Interviewer: The target is the ABC transporter domain of the human cystic fibrosis transmembrane conductance regulator.

Target sequence: NGDDSLFFSNFSLLGTPVLKDINFKIERGQLLAVAGSTGAGKTSLLMVIMGELEPSEGKIKHSGRISFCSQFSWIMPGTIKENIIFGVSYDEYRYRSVIKACQLEEDISKFAEKDNIVLGEGGITLSGGQRARISLARAVYKDADLYLLDSPFGYLDVLTEKEIFESCVCKLMANKTRILVTSKMEHLKKADKILILHEGSSYFYGTFSELQNLQPDFSSKLMG

Starting nanobody, numbered sequentially along the chain: EVQLVESGGGLVQPGGSLRLSCAASGFTFSKVFMSWVRQAPGKGLEWVATITLNEWNKDYVDSVKGRFTISRDNAKKSLYLQMNSLRAEDTAVYYCAKIDLQSEKGDFDYRGQGTLVTVSS

Modelled complex:
């Protein structure tokens, strides 16, 4: 039903890494930004949401399909189009919208083979930023009920990151339920809710306005 | 050393079934996502299915949905593909692959010998 996109109640994960007493809720169509320094538990939280790690305590409630974009990009041998569509039925409009939102149109236009350029073993070598944008495009092209984007802007300069955040995460995915792991203030300002983790615990959960008013030193918790 | 050894392929008539297995070693099997990919004669590599660290999330290429089931046994470090209602277009060499999404060494790795599935009447 309408309140079941994702719910954590008194959640703990004991072991390595540790998560302690995490509580939050995301409504359908909302963007949750998850921030915190390296080792604060951000990736572990996503793995728990996917059901890959079992809680020691608490409850997790969600239903539906998940699309996951790892912070570590990957490429399968095959064409760039095959890497983005990745087994999903091809829709020209959706594909073109995704590659535009991820700023891959210019890259593709420069290849003689265009969308048929071969990647991976036997194909061209990609920059880290190209790999990151292709991995994001793959996750976004998939139709899902919840999108988990784990620091998807690796190796991108600040302007490119801002543009893709706006065109993809904010605009193309406007009606999708999204969790974005990020440390960027500009992303936090646009999120419906923010969860800041510190050493496995919730330092803050709420809106950006609430964060500024209640936790004026929050930037130190974002340092990594 | 990472090793992936596929087995269970063979010749089968359309509509038949086969169960593929993949024995894995040289890495922490329970910490990686696993996939099946296939390569038909004269064609490029095609992704078939992916399973996450346990059996919560499974995903399939549209052409095999409802016919193929991916599964894993982390204790035995084994990956499986149950293939039912086989069609001629399923003819291919099938490879298992790993994706390590928790390290920078997470490239798509499918370096086994593969196992040949031939579907013909």
């Amino acid at each position: 039903n309408g309140d079941d996109s994702l719910f954590f109640s008194n959640f703990s994960l004991l072991g390595t890494p540790v998560l302690k007493d995490i509580n939050f809720k995301i409504e359908r169509g909302q963007l949750l930004a998850v921030a915190g320094s390296t080792g604060a538990g951000k990736t572990s939280l996503l793995m728990v949401i996917m059901g890959e790690l079992e809680p020691s305590e608490g409850k997790i409630k969600h239903s539906g399909r998940i699309s996951f974009c790892s912070q570590f990009s990957w490429i399968m041998p095959g064409t760039i189009k095959e890497n983005i569509i990745f087994g999903v039925s091809y829709d020209e409009y959706r594909y073109r919208s995704v590659i535009k939102a991820c700023q891959l149109e210019e890259d593709i236009s420069k290849f003689a083979e265009k969308d048929n350029i071969v990647l991976g073993e036997g194909g061209i070598t990609l920059s880290g930023g190209q790999r990151a944008r292709i991995s994001l495009a793959r996750a976004v092209y998939k139709d899902a009920d919840l999108y988990l984007l784990d620091s998807p802007f690796g190796y991108l300069d600040v302007l490119t990151e801002k543009e893709i955040f706006e065109s993809c995460v904010c605009k193309l995915m406007a009606n999708k339920t999204r969790i974005l792991v990020t440390s960027k203030m500009e992303h936090l300002k646009k999120a419906d809710k923010i969860l800041i983790l510190h050493e496995g615990s919730s330092y803050f959960y709420g809106t950006f306005s609430e964060l500024q008013n209640l936790q004026p030193d929050f930037s130190s918790k974002l340092m990594g | 050393e990472v090793q992936l050894v596929e087995s269970g392929g063979g010749l089968v008539q359309p509509g038949g079934s086969l169960r593929l297995s993949c024995a894995a070693s040289g890495f922490t099997f329970s910490k990686v996502f696993m996939s099946w990919v296939r390569q038909a004669p004269g064609k490029g590599l095609e992704w078939v299915a992916t399973i996450t660290l346990n059996e919560w999330n499974k995903d399939y290429v549209d052409s095999v949905k409802g016919r193929f089931t991916i599964s894993r046994d982390n204790a035995k470090k084994s990956l499986y593909l149950q293939m039912n209602s086989l069609r001629a277009e399923d003819t291919a060499v099938y490879y298992c692959a790993k994706i390590d999404l928790q390290s920078e060494k997470g490239d798509f790795d499918y370096r086994g010998q593969g196992t040949l599935v031939t579907v013909s009447s």

Designer: All structures and binding effects here are computed rather than measured, so they may be mistaken.

Interviewer: Is the predicted effect of D107→P, in the binder's CDR3, on affinity positive, negative or null?

Designer: Probably negative. D107 forms a salt bridge with target R131, whereas proline rests against target W74. The pose shifts, and the binder's framework loses contacts with target M76, P77 and G87, which may outweigh the gains. The starting design remains the parent, the best so far on which each step builds.

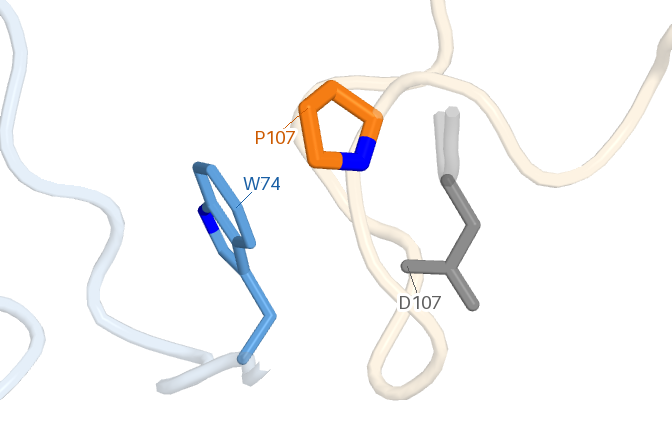
D107→P beside target W74, with the old binder laid onto the new pose, the old side chain gray, the new one orange and the target blue. In every panel, a dashed line is a polar contact in that particular model; the text follows the consensus of the predictions, so the two can differ.

Interviewer: Compared with the parent, does S103→T in CDR3 improve predicted binding?

Designer: No, it is on a par, so serine stays. Serine only grazes target F72, and threonine grazes F72 and S73, so the extra methyl seems to find little to hold.

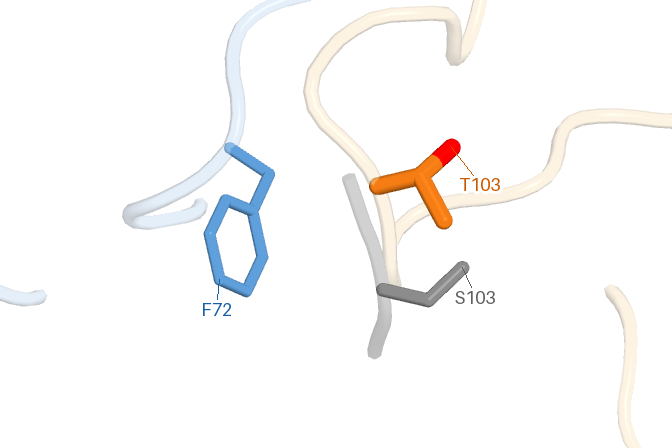
S103→T near target F72.

Interviewer: Does S103→Y make a better or a worse binder in the predictions?

Designer: Neither; it stays comparable, and the parent stands. Even this large ring merely brushes target F72, as serine does.

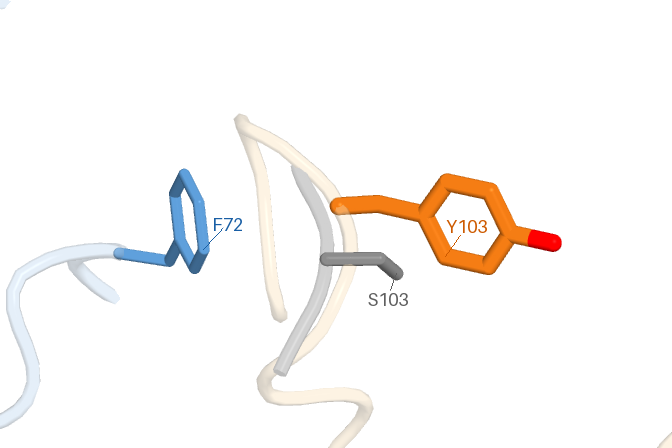
S103→Y near target F72.

Interviewer: How does Q102→F in CDR3 change binding?

Designer: It boosts predicted binding, and this variant becomes the parent. Glutamine hardly reaches target F72, while phenylalanine settles against the target's helical T43 and M47 and strand residue F68. Covering this largely nonpolar patch plausibly more than repays binder L53's lost contact with M47.

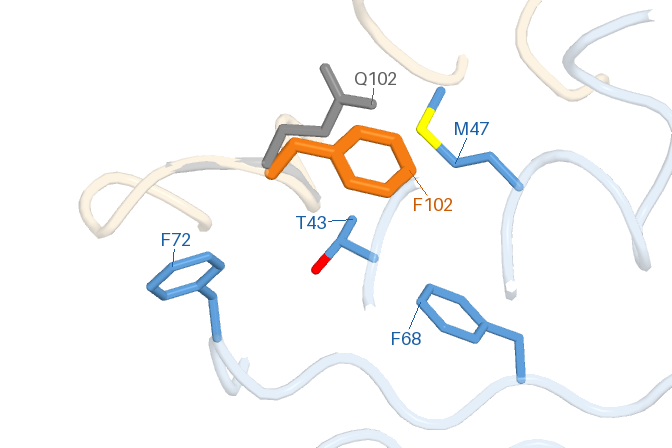
Q102→F with target T43, M47, F68 and F72.

Interviewer: On this new parent, is the expected effect of S103→L positive, negative or null?

Designer: Negative, so it is dropped. Leucine, like serine, only skims target F72. The cost may be indirect: binder F102 loses target F68, and binder N54 loses its hydrogen bond to the backbone of target G51.

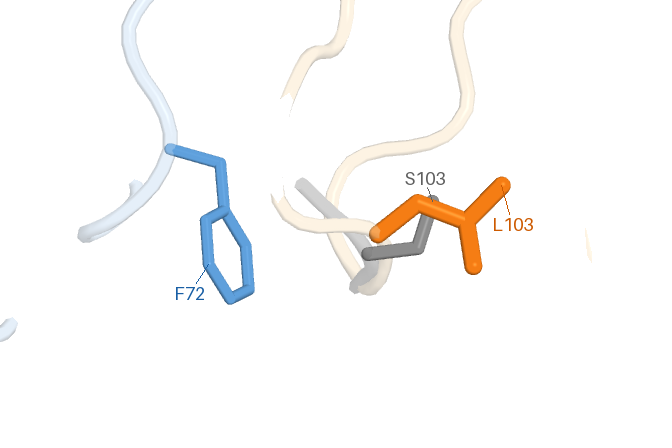
S103→L near target F72.

Interviewer: Does the E104→L version, also in CDR3, bind better than the parent?

Designer: No, predicted binding declines, and E104 stays. Glutamate lies against target F72, which leucine scarcely reaches, and binder L101 loses target W74. A more hydrophobic side chain does not guarantee closer packing.

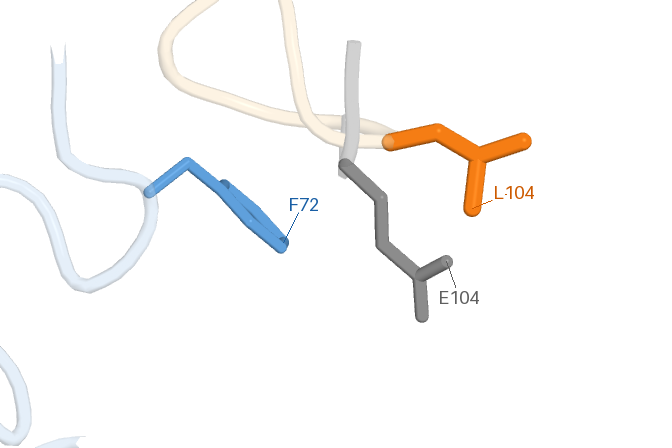
E104→L near target F72.

Interviewer: Is the binder expected to be better or worse with S103→M?

Designer: Probably worse, so the parent is kept. Methionine has the same glancing contact with target F72 as serine, and the contacts do not explain the decline.

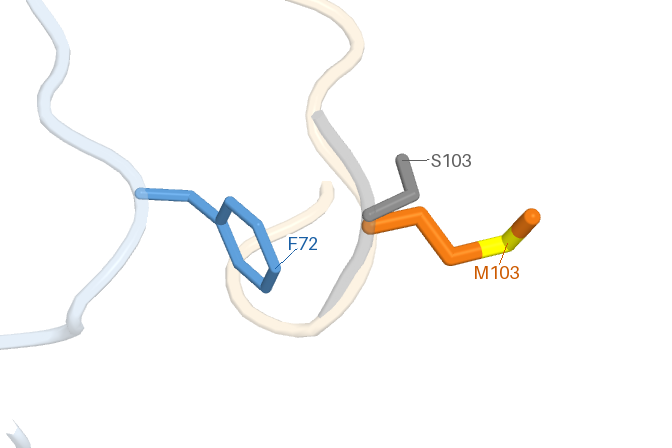
S103→M near target F72.

Interviewer: What does D107→Y do to binding?

Designer: It leaves predicted binding as is, and is not kept. Tyrosine trades the salt bridge with target R131 for packing against target W74, M76 and F86, while binder W47 loses target M76 and G87. Gains and losses appear to cancel.

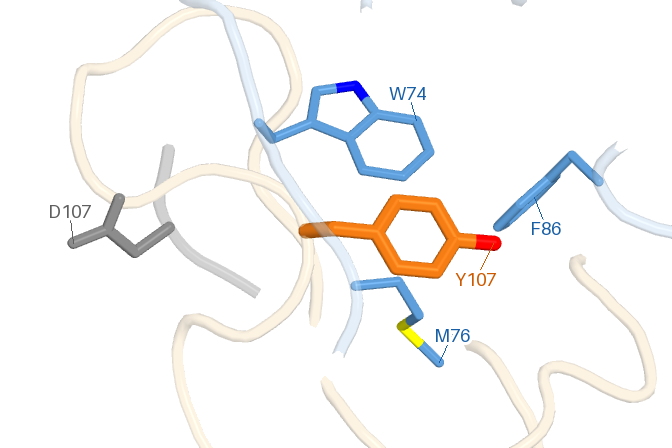
D107→Y with target W74, M76 and F86, the old binder laid onto the new pose.

Interviewer: Is the computed effect of F108→R, in CDR3, positive, negative or null?

Designer: Strongly negative, so F108 stays. Its ring sits against target W74 and M76, whereas arginine finds no stable partner. A charged group likely suits this nonpolar surface poorly, and CDR2 also loses hydrogen bonds to target G51 and E52.

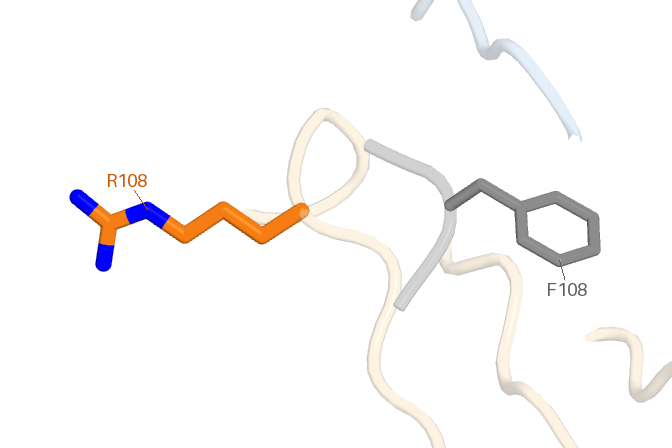
F108→R with the old binder laid onto the new pose and no target residue near enough to draw.

Interviewer: Against the parent, does L101→Q in CDR3 improve modelled binding?

Designer: No, it is about level, and the parent is unchanged. Both side chains contact target F68, S70 and W74, and the binder's backbone hydrogen bond to S70 persists, which may explain the tolerance.

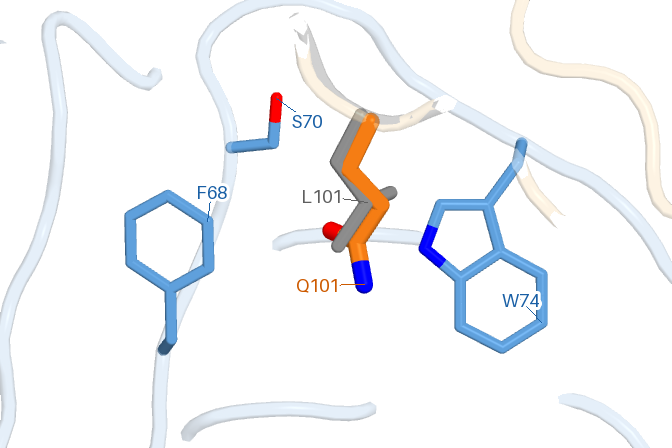
L101→Q with target F68, S70 and W74.

Interviewer: Do T52→Q and W56→Y in CDR2, together with L101→V, make a better or a worse binder?

Designer: A far better one, by prediction, and it becomes the parent. Binder T52 touches and hydrogen-bonds to target E52; the longer glutamine instead bonds to the backbone of target I66. Binder W56 only brushes target G51, and tyrosine has no steady contact. Valine keeps target F68 and the backbone bond to S70 but gives up W74.

Binder F33 also gains target M50 and F68, and binder N54 bonds to M50's backbone. The loops may fit better overall, but no single replacement can take the credit.

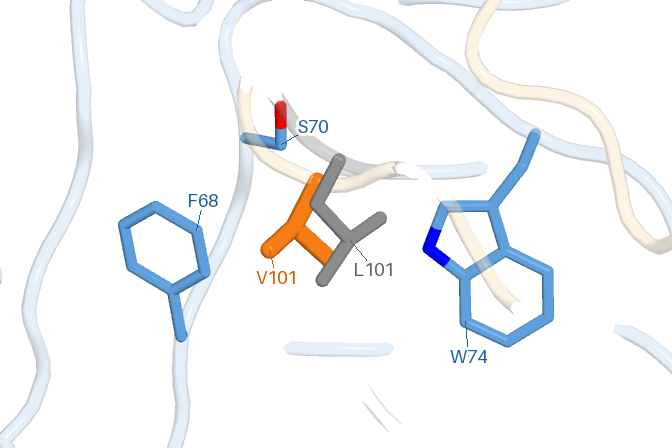
L101→V with target F68, S70 and W74.

Interviewer: How does I99→V in CDR3 alter binding?

Designer: It erodes predicted binding, so I99 stays. Both residues lie against target W74. Valine, one carbon smaller, may cover the ring less well, though the contacts do not establish that.

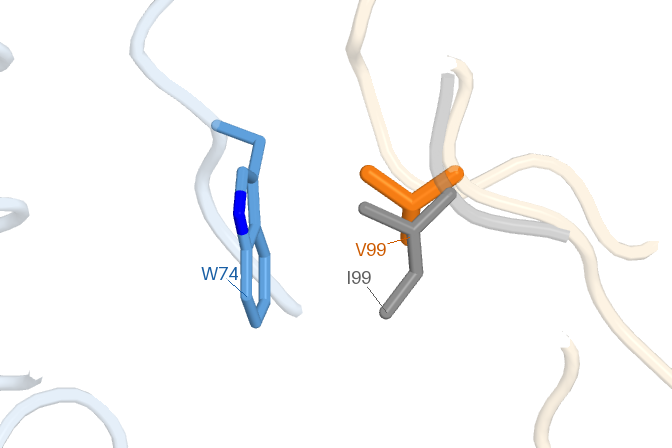
I99→V beside target W74.

Interviewer: Is the combined effect of V101→L, S103→T and E104→P predicted to be positive, negative or null?

Designer: Negative, and none is carried forward. Leucine retains target F68 and the backbone bond to S70, threonine still grazes target F72, and proline rests on F72 as glutamate does. Elsewhere, binder K58 loses a backbone hydrogen bond to target R65, and binder F102 loses target M50. Those losses may matter, but this step cannot assign blame to one replacement.

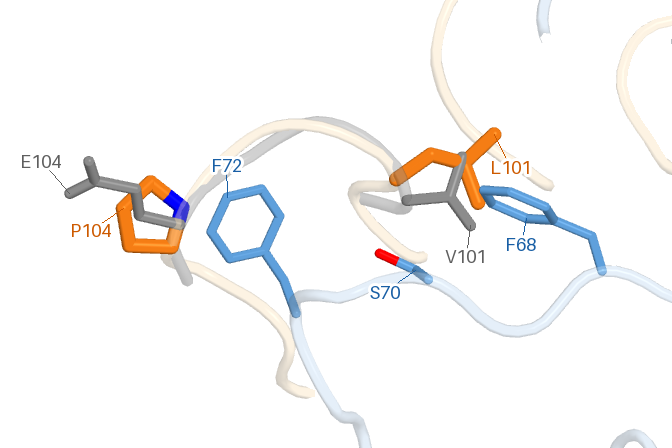
V101→L and E104→P with target F68, S70 and F72.

Interviewer: Does the version with K31→I in CDR1, N54→D in CDR2 and F102→N improve on the parent?

Designer: No, predicted binding declines sharply, and the parent stands. Isoleucine keeps lysine's contact with target M47 and adds target L14. Aspartate loses asparagine's hydrogen bond to the backbone of target M50, plausibly because it cannot donate one. F102 spans target T43, M47, M50 and F68, while N102 reaches only M47. That fits the earlier benefit of phenylalanine, although the three effects are not separated.

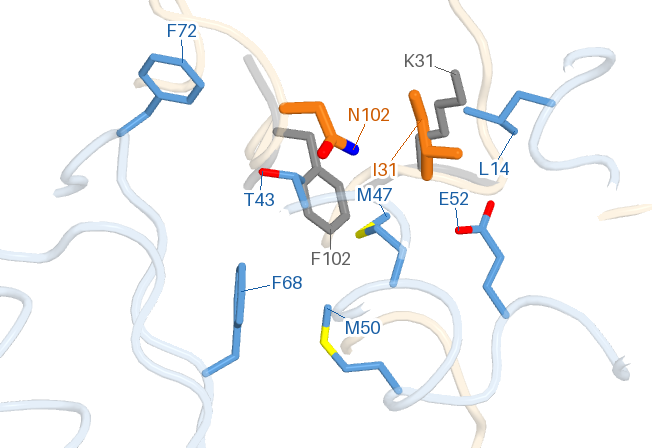
F102→N and K31→I with target L14, T43, M47, M50 and F68 among the surrounding residues.

Interviewer: On the current parent, does D107→P give a better or a worse binder?

Designer: A slightly better one in the predictions, and it is kept. Here D107 has no salt bridge and only skims target W74, while proline nestles against target W74 and M76. Binder T50 and D59 also gain target F86, though binder F108 loses W74. Unlike in the first step, proline has no salt bridge to sacrifice, which may explain the different outcome.

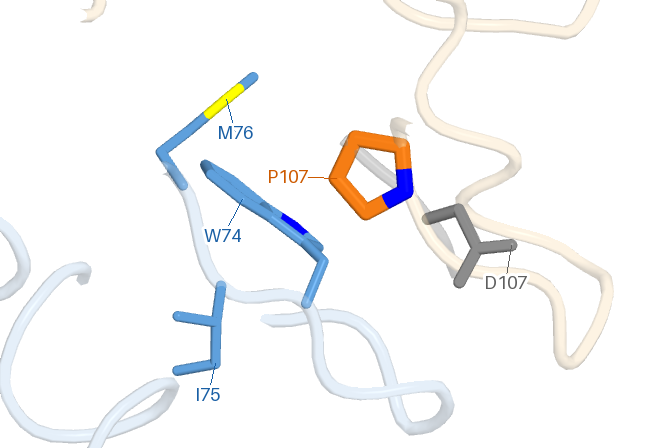
D107→P with target W74, I75 and M76.

Interviewer: Which design ranks highest overall?

Designer: The one carrying T52→Q, W56→Y, L101→V, Q102→F and D107→P. It is predicted to bind far better than the start, with a confidently modelled interface.

Its sequence: EVQLVESGGGLVQPGGSLRLSCAASGFTFSKVFMSWVRQAPGKGLEWVATIQLNEYNKDYVDSVKGRFTISRDNAKKSLYLQMNSLRAEDTAVYYCAKIDVFSEKGPFDYRGQGTLVTVSS

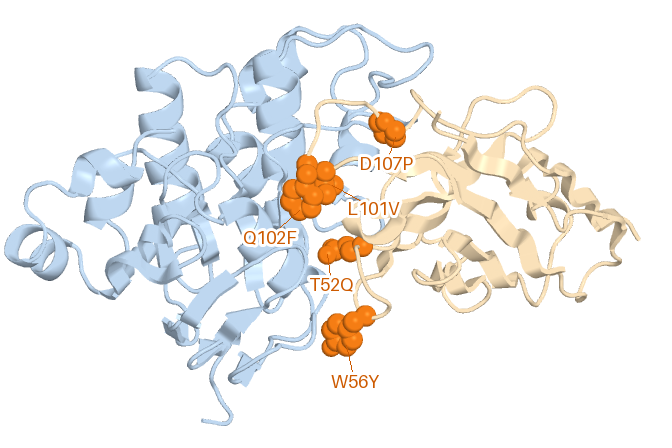
The whole final complex, with the target pale blue, the binder pale orange and the side chains that differ from the start as orange spheres.

Interviewer: What does this target want from a binder?

Designer: The predictions favor nonpolar cover over two patches. At the first, around target T43, L46, M47, M50 and F68, they favor an aromatic ring at binder position 102, supported by F33, L53 and V101. At the second, target loop residues W74, M76, P77 and F86, they favor binder I99, F108 and framework W47, plus proline at 107 where it costs no salt bridge.

Polar contacts complete the modelled interface. Binder Q52, N54 and N57 hydrogen-bond to the target's backbone, and the backbone of binder V101 bonds to target S70. Binder D59 pairs with target R65 and K142, and binder R111 with target E121.

On the binder, the predictions argue against arginine at 108, valine at 99, leucine at 104 and a polar amide at 102. Position 103 is best left as serine, since every larger side chain tried is neutral at best.